An arginine at the end of a helix marked the binding site on the target, a carrier domain-containing protein from Hymenobacteraceae. The binder was an antibody Fv. Everything said here about binding derives from computed structures and outcomes, with nothing measured.

Target sequence: MHSYTNRLRYDVACLISDLKHIETFQLLRKPQLEQHGLELLDVVDIILEVEKKYGVEITDDLPVFTIHDFAHIIEVQSLRQAS

Starting design: VH: QVQLPESGPRLVKPSETLSLTCSVSGESISNSDHLWTWIRQHPGKGLEWIGNINSSGNTNYSPSLKTRLTISIDTSKNQFYLRLNSATAADTAVYYCARGAPFEQAEFEQYIAIDVWGQGTTVTVSS VL: DIVMTQSPLSLPVTPGEPASISCRSSQSLLDSYEYTLLDWYLQKPGQSPQLLIYLALMRASGVPDRFSGSGSGTYFTLKISRVEAEDVGVYYCMQGLQYPPTFGQGTKVEIK

Co-folded model of the target and the binder:
């Protein structure tokens, strides 16, 4: 069975796709957010939606450069909540 | 919308060269990170990947075809080409040009998908 | 080359019922980023193939949600929750992990 980290990556890509109108396919093959013309304010929008959807806290010391970064934050904080 | 019409002779004699052109519209191949791809489908059978070329002219070829295969690109015409030398009856197939999408950061190129396909052109190798 | 083996090769279906197609690879399709480079394509009668599923799980744009992909490692499944008449055609799996990319033999889905 694959890591549910991949499922989180796919879910985050879908969330960003809905929010910023970038095809999910392009986000998954180019996980660096800057490659899609996203500026700082766009990343703030994404942070807020991820926090809202997953009930996580994304403090300013956490890296949020890629879809993988978001998925990692969600995964780590989900494990804390389960324990 | 990206379109990939194939063109070229539909009949090729054995031992001659099979030559096809893919004309790309809706996207500039000179500014693309896609893999411009040839795939064929034998009569009543499945799909076979032939090879690809990127915008810089770097190619990858099917090992079974590579001794006879040349894929080239002309960014000024927004076209890429297939040449398959020494044609035999086994080369009879529907030939597709296609757009492959790689995973950008991999240490080696990988196909996440082939997301756009041409309509296909039938090539028959027969005397 | 990675060998892709599909089962069944022919699948007669009744509209409204579920359908399932499997694909096995001769080695794991997991890449170094933990992506599974397995695609599904549908070739409807008289048409070119079209992408249905990529990365084993993701529906391509415009693909109805009755299509779903699953699986990992070397065994993969495409499911259609309720078959419609427009779903007839030949389904192919493809691995994109190594050159040359390789396809399964195809599964012909047709109304019985």
């Amino acid at each position: 069975m694959h890591s549910y980290t991949n499922r989180l990556r796919y879910d985050v890509a879908c969330l960003i796709s809905d929010l910023k109108h970038i095809e999910t396919f392009q986000l998954l093959r180019k996980p660096q957010l800057e490659q899609h013309g996203l500026e700082l304010l766009d990343v703030v929008d994404i942070i807020l939606e991820v926090e809202k959807k997953y009930g996580v806290e994304i403090t300013d010391d956490l890296p949020v450069f890629t879809i993988h970064d978001f998925a990692h934050i969600i995964e780590v904080q989900s494990l804390r909540q389960a324990s | 919308q990206v379109q990939l019409p194939e063109s070229g002779p539909r009949l090729v004699k054995p031992s001659e060269t099979l030559s096809l052109t893919c004309s790309v519209s809706g996207e500039s191949i000179s500014n693309s990170d896609h893999l411009w791809t040839w795939i064929r489908q034998h009569p009543g059978k499945g799909l076979e990947w032939i090879g690809n070329i990127n915008s810089s002219g770097n190619t990858n070829y099917s090992p079974s075809l590579k001794t006879r295969l040349t894929i080239s690109i002309d960014t000024s015409k927004n076209q890429f080409y297939l040449r398959l030398n020494s044609a035999t009856a086994a080369d009879t197939a529907v030939y597709y040009c296609a757009r492959g999408a790689p995973f950008e950061q991999a240490e080696f190129e990988q196909y996440i998908a082939i997301d756009v396909w041409g309509q296909g052109t039938t090539v028959t190798v027969s005397s | 080359d990675i060998v892709m083996t599909q089962s069944p090769l022919s699948l007669p279906v009744t509209p409204g019922e579920p359908a399932s197609i499997s694909c096995r690879s001769s080695q794991s399709l997991l890449d170094s980023y933990e992506y599974t480079l397995l695609d599904w394509y549908l070739q409807k009668p008289g048409q070119s193939p079209q992408l249905l599923i990529y990365l084993a799980l993701m529906r391509a744009s415009g693909v109805p949600d009755r299509f779903s992909g699953s699986g990992s490692g070397t065994y993969f499944t495409l499911k259609i929750s309720r078959v419609e008449a427009e779903d007839v055609g030949v389904y192919y799996c493809m691995q994109g992990l190594q050159y040359p990319p390789t396809f399964g033999q195809g599964t012909k889905v047709e109304i019985k």

Heavy- and light-chain residues carry the prefixes H: and L: and are numbered sequentially along each chain; unprefixed residues belong to the target. Initially, CDR-H1 and CDR-H3 surrounded that arginine, Arg29, while CDR-H3 also covered Phe25, one helical turn away. The light chain met Phe25, Leu28, His68 and the N-terminal helix. Each trial was built on the current lead and compared with it.

## Trial 1

Together, L:Leu30Phe, L:Glu34Leu, L:Tyr54Arg and L:Leu55Phe were predicted to be very harmful, and none was retained. No reliable pose emerged. In the starting design, framework residue L:Tyr54 had hydrogen-bonded to the Phe25 backbone and rested against Phe25 and Leu28, with L:Leu55 against Tyr10 and Leu28. Charge and extra bulk may have suited this hydrophobic patch poorly. L:Glu34 had made a backbone hydrogen bond to Asn6, while L:Leu30 had no stable contact.

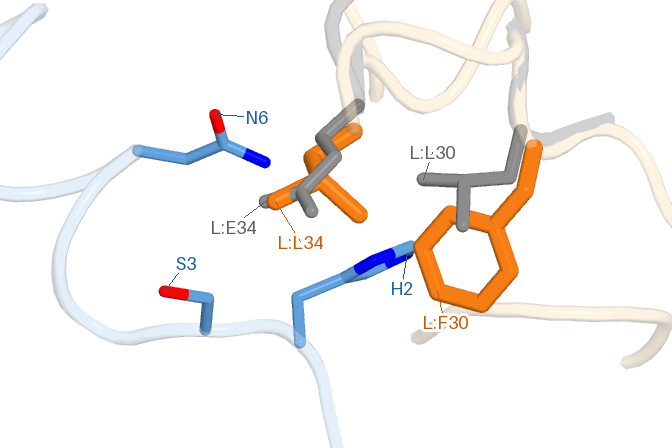
L:Glu34Leu and L:Leu30Phe are overlaid on the earlier pose near His2, Ser3 and Asn6, with old side chains gray, new ones orange and target residues blue. Dashes in these pictures mark polar contacts in a single prediction; the discussion ignores those that don't recur across predictions.

## Trial 2

With H:Phe103Asp and L:Tyr35Phe, predicted affinity decreased sharply, and the complex could not be modelled with confidence. The former replacement put a carboxylate where a ring had lain against Arg29 and Pro31; the latter removed the hydroxyl that probably made the hydrogen bond to His68. Either could have been responsible, and both were discarded.

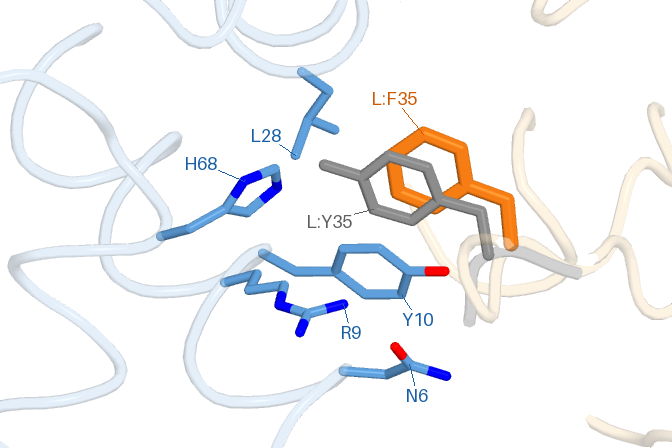
L:Tyr35Phe is shown with Arg9, Tyr10 and His68.

## Trial 3

H:His34Tyr with L:Leu57Glu was predicted to be helpful, and this variant became the current lead. In CDR-H1, the histidine's hydrogen bond to Arg29 gave way to packing by the tyrosine, whose broad ring is chemically well suited to an arginine. In CDR-L2, glutamate lay against Tyr10 just as leucine had. The contributions could not be separated.

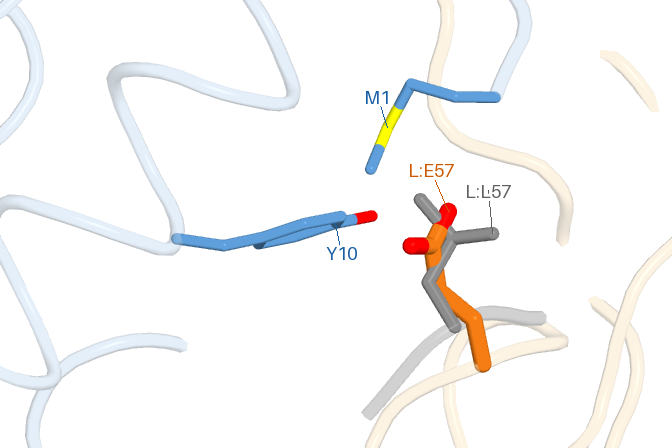
L:Leu57Glu is shown with Met1 and Tyr10.

## Trial 4

H:Ala101Glu and L:Leu55Val caused a large decrease in predicted affinity and were dropped. There was no dependable pose to inspect. H:Ala101 had nestled against Phe25 and Arg29, where glutamate may have been too large despite its complementary charge. The shorter valine may also have covered Tyr10 and Leu28 less well.

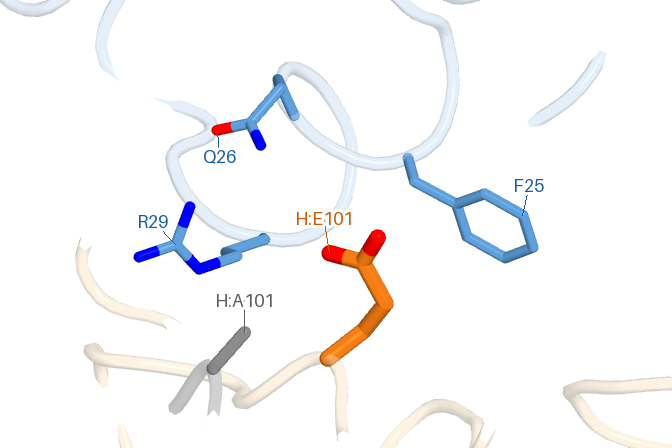
H:Ala101Glu is shown with Phe25, Gln26 and Arg29.

## Trial 5

The combination of H:Asp115Tyr, L:Tyr33Phe, L:Tyr35His and L:Tyr54Gln was predicted to be harmful, so the current lead stood. H:Tyr115 still touched Phe25, but L:Gln54 only grazed it, giving up the tyrosine's hydrogen bond and its contact with Leu28. H:Ala101 and H:Ala113 also lost Phe25. In CDR-L1, L:Phe33 made its backbone hydrogen bond to Asn6 instead of Arg9, L:His35 bonded to Tyr10, and neither retained His68. Both patches thus appeared less well held.

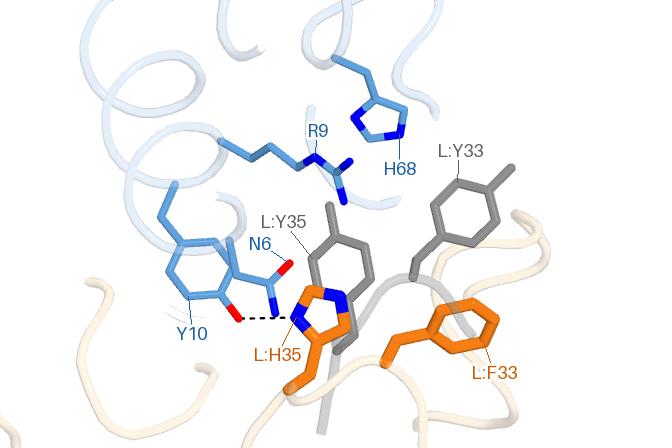
L:Tyr35His and L:Tyr33Phe are shown with Asn6, Arg9, Tyr10 and His68.

## Trial 6

Predicted affinity decreased with H:Asp33His, L:Tyr35His, L:Glu57Val and L:Ser61Gly, which were set aside. H:His33 offered a backbone hydrogen bond to Arg29 in place of salt bridges to Arg29 and Lys30. L:His35 again exchanged His68 for Tyr10 as its hydrogen-bond partner, and the unchanged L:Tyr33 shifted from Arg9 and His68 to Asn6. This repetition suggested that L:Tyr35 helped position the loop. L:Val57 kept Tyr10, and L:Gly61, like the serine, made no lasting contact.

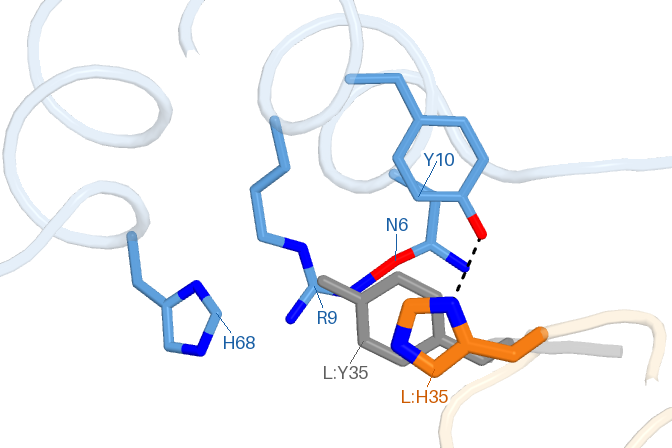
L:Tyr35His is shown with Asn6, Arg9, Tyr10 and His68.

## Trial 7

Predicted affinity increased with L:Leu30Val and L:Ala60Phe, and both passed into the current lead. The new CDR-L2 ring reached Phe25, which the alanine had not engaged, and framework residue L:Leu51 joined it there. Position L:30 stayed out of steady contact. Fuller burial of Phe25 was the likeliest explanation, although L:Ala60Phe was not tested alone.

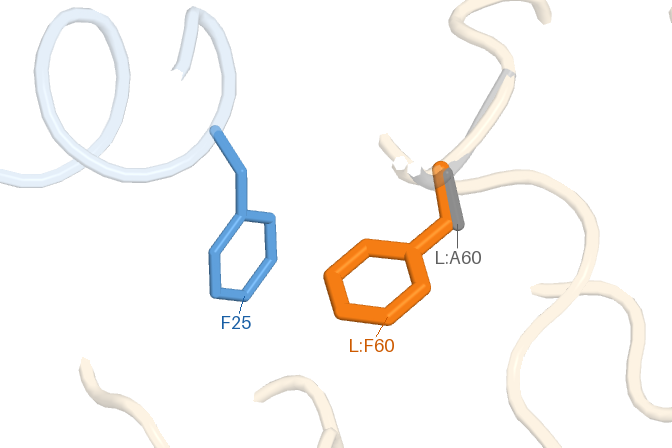
L:Ala60Phe is shown with Phe25.

## Trial 8

H:Ala101Thr and L:Phe60Trp were predicted to be strongly harmful and went no further. Both larger residues kept their partners, threonine touching Phe25 and Arg29 and tryptophan touching Phe25. However, H:Pro102 lost its backbone hydrogen bond to Arg29, and H:Phe103 left Phe25 and Leu28. Added bulk may have displaced CDR-H3, with new contacts from H:Gln105 and H:Ile112 apparently failing to compensate.

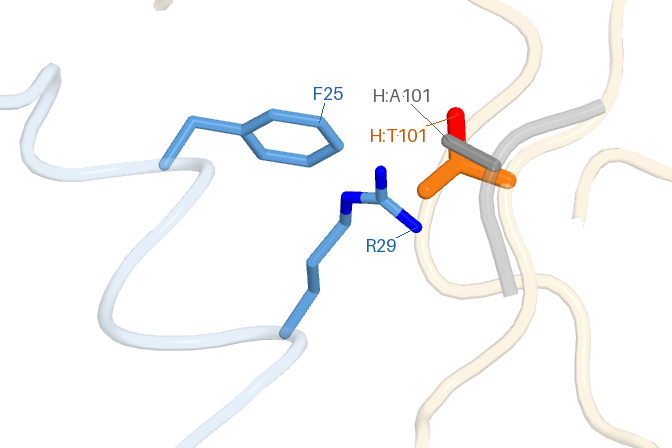
H:Ala101Thr is shown with Phe25 and Arg29.

## Trial 9

L:Glu57Leu with L:Ser61Asn was predicted to be harmless but no improvement, leaving the current lead in place. Leucine preserved packing against His2 and Tyr10 without the hydrogen bond to His2 that glutamate had by then formed. Asparagine hydrogen-bonded to Glu23, which serine had scarcely reached. The changes may have cancelled, or both may have mattered little.

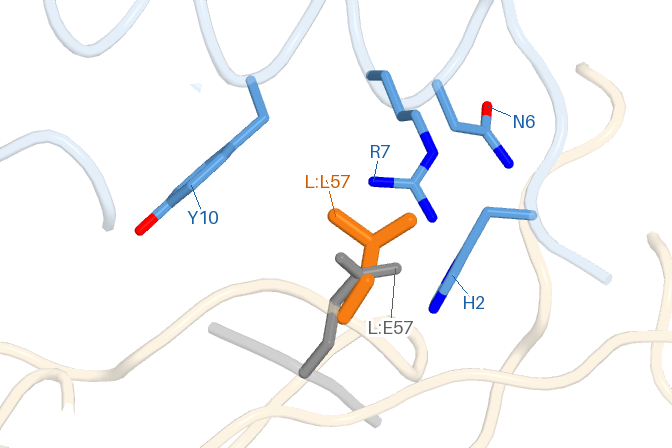
L:Glu57Leu is shown with His2, Arg7 and Tyr10.

## Trial 10

Predicted affinity fell steeply when H:Tyr34Leu, H:Ala101Leu, H:Glu104Tyr and L:Leu55Met were combined, and the set was abandoned. No convincing pose was found. All the heavy-chain replacements affected partners of Arg29: H:Tyr34 had packed against it and hydrogen-bonded to it, H:Ala101 had lain beside it, and H:Glu104 had paired with it backbone to backbone while also contacting Lys30 and Gln35. L:Leu55 had covered Leu28. Crowding around Arg29 was one possible cause.

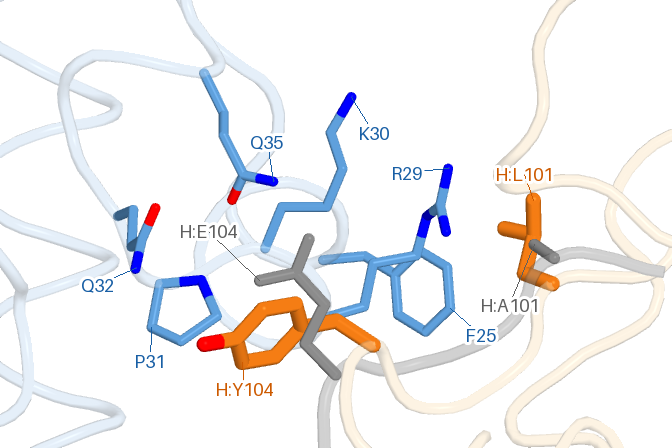
H:Glu104Tyr and H:Ala101Leu are shown with Phe25, Arg29, Lys30 and Gln35.

## Trial 11

H:Asp33Gln and H:Ala101Glu were rejected after a large decrease in predicted affinity. H:Glu101 did form a salt bridge with Arg29, but neutral H:Gln33 kept only a hydrogen bond to Arg29 instead of bridging Arg29 and Lys30. H:Tyr34 lost Arg29 and H:Phe103 lost Phe25. H:Gln105 and H:Ile112 gained the same contacts as in trial 8, suggesting that a larger residue at H:101 rearranged the loop.

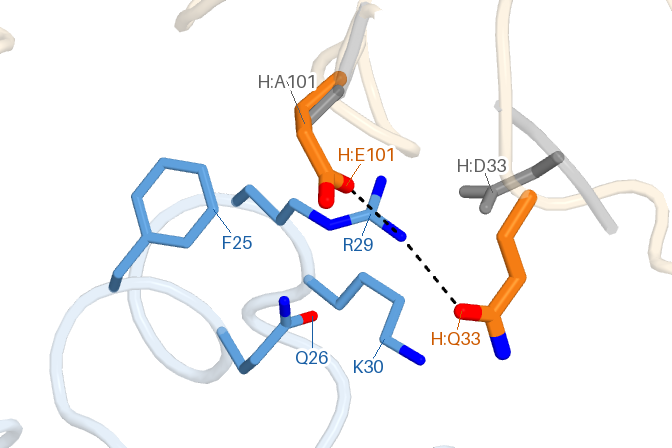
H:Ala101Glu and H:Asp33Gln are shown with Phe25, Arg29 and Lys30.

## Trial 12

The pair H:Pro102Asp and L:Leu55Met was predicted to be harmful and was not kept. The pose shifted. H:Asp102 retained the backbone hydrogen bond to Arg29, but L:Met55 left Leu28 for a backbone hydrogen bond to His2. H:Glu104 lost Arg29, Lys30 and Gln35, while residues further along CDR-H3 picked up Gln35, Pro31 and Arg9. Proline's rigidity, leucine's fit, or both may have maintained the earlier arrangement.

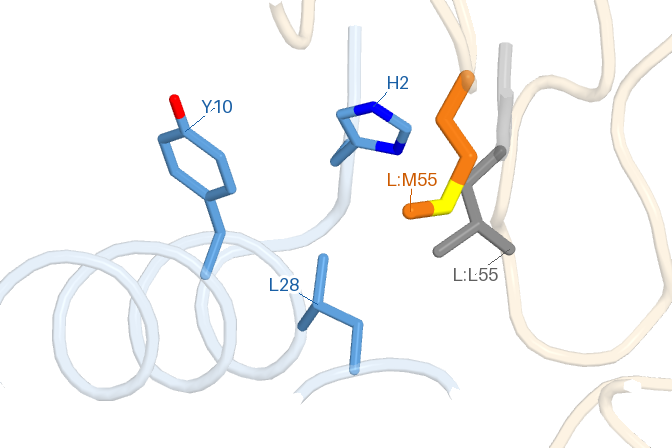
L:Leu55Met is shown with His2, Tyr10 and Leu28.

## Trial 13

H:Pro102Ser with L:Glu57Phe markedly decreased predicted affinity, and the current lead remained. Serine kept the backbone bond to Arg29, and phenylalanine touched His2 and Tyr10 without hydrogen-bonding to His2. H:Phe103 and L:Leu51 lost Phe25, while H:Asp33 and H:Ile112 gained contacts with Arg29. These modest changes did not fully explain so large an effect, though a more flexible CDR-H3 may have contributed.

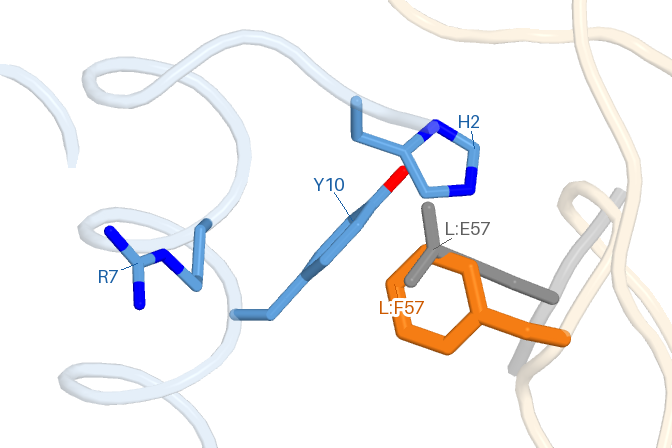
L:Glu57Phe is shown with His2, Arg7 and Tyr10.

## Trial 14

Predicted affinity was essentially unchanged by H:Phe103Trp and L:Met58Phe, which were not adopted. Tryptophan kept Leu28 and Arg29 and traded Phe25 for Pro31 and His68. L:Phe58 added Asn6 to the methionine's partners, Tyr10 and Leu28. Elsewhere, H:Tyr34 gained a hydrogen bond to Gln26, while L:Tyr54 lost its bond to Phe25. The larger rings seemed to redistribute contacts without net benefit.

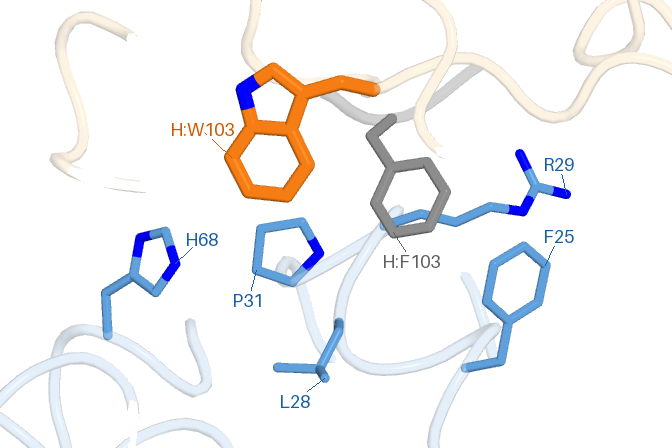
H:Phe103Trp is shown with Phe25, Leu28, Arg29, Pro31 and His68.

## Trial 15

H:Gln105Met, L:Asp31Ser, L:Tyr33Asp and L:Glu34Gly were together predicted to be helpful and gave a new current lead. L:Asp33 and L:Gly34 preserved the backbone hydrogen bonds to Arg9 and Asn6, although the former side-chain contacts with His68 and Ser3 disappeared. Positions H:105 and L:31 had no stable contact before or after, and H:Glu104 gained packing against Pro31. Aspartate near Arg9 may have been electrostatically favorable, and glycine may have eased the loop's conformation, but the contacts gave no clear explanation.

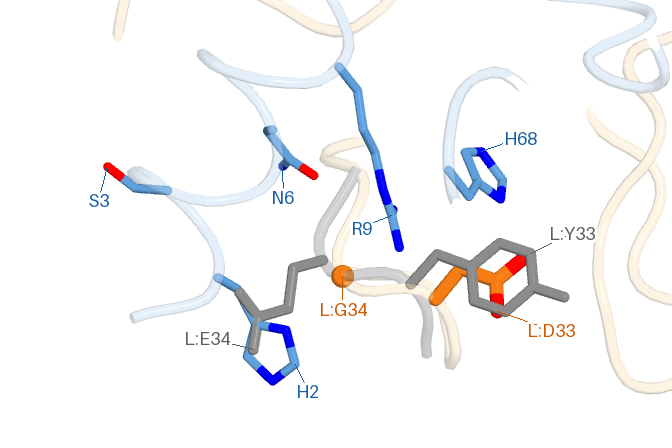
L:Tyr33Asp and L:Glu34Gly are shown with Ser3, Asn6, Arg9 and His68.

## The resulting design and the target's preferences

The best design combined the replacements from trials 3, 7 and 15. Its interface was modelled confidently, and it was predicted to be far better than the start.

Final design: VH: QVQLPESGPRLVKPSETLSLTCSVSGESISNSDYLWTWIRQHPGKGLEWIGNINSSGNTNYSPSLKTRLTISIDTSKNQFYLRLNSATAADTAVYYCARGAPFEMAEFEQYIAIDVWGQGTTVTVSS VL: DIVMTQSPLSLPVTPGEPASISCRSSQSLVSSDGYTLLDWYLQKPGQSPQLLIYLAEMRFSGVPDRFSGSGSGTYFTLKISRVEAEDVGVYYCMQGLQYPPTFGQGTKVEIK

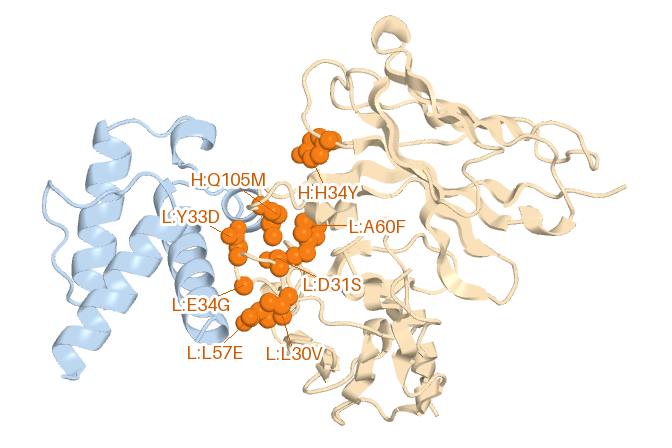
The whole final complex is shown with the target pale blue, the binder pale orange and side chains differing from the start as orange spheres.

Because replacements always came in groups, preferences at single positions remained inferences. Around Arg29 and Lys30, the predictions favored an acidic H:Asp33, an aromatic H:Tyr34, a small H:Ala101 and a rigid H:Pro102, with backbone hydrogen bonds from H:Pro102 and H:Glu104. Over Phe25 and Leu28, they favored aromatic and hydrophobic cover from H:Phe103, L:Leu51, L:Tyr54, L:Leu55, L:Met58 and L:Phe60, with larger rings apparently tolerated at H:103 and L:58. Near the N-terminal helix, they favored L:Tyr35 for its hydrogen bond to His68, while L:33 and L:34 worked through the backbone and accepted smaller side chains.

The changes to avoid, on these predictions, were enlarging H:Ala101, neutralizing H:Asp33, putting a charge at H:103, and replacing H:Pro102, L:Tyr35, L:Tyr54 or L:Leu55.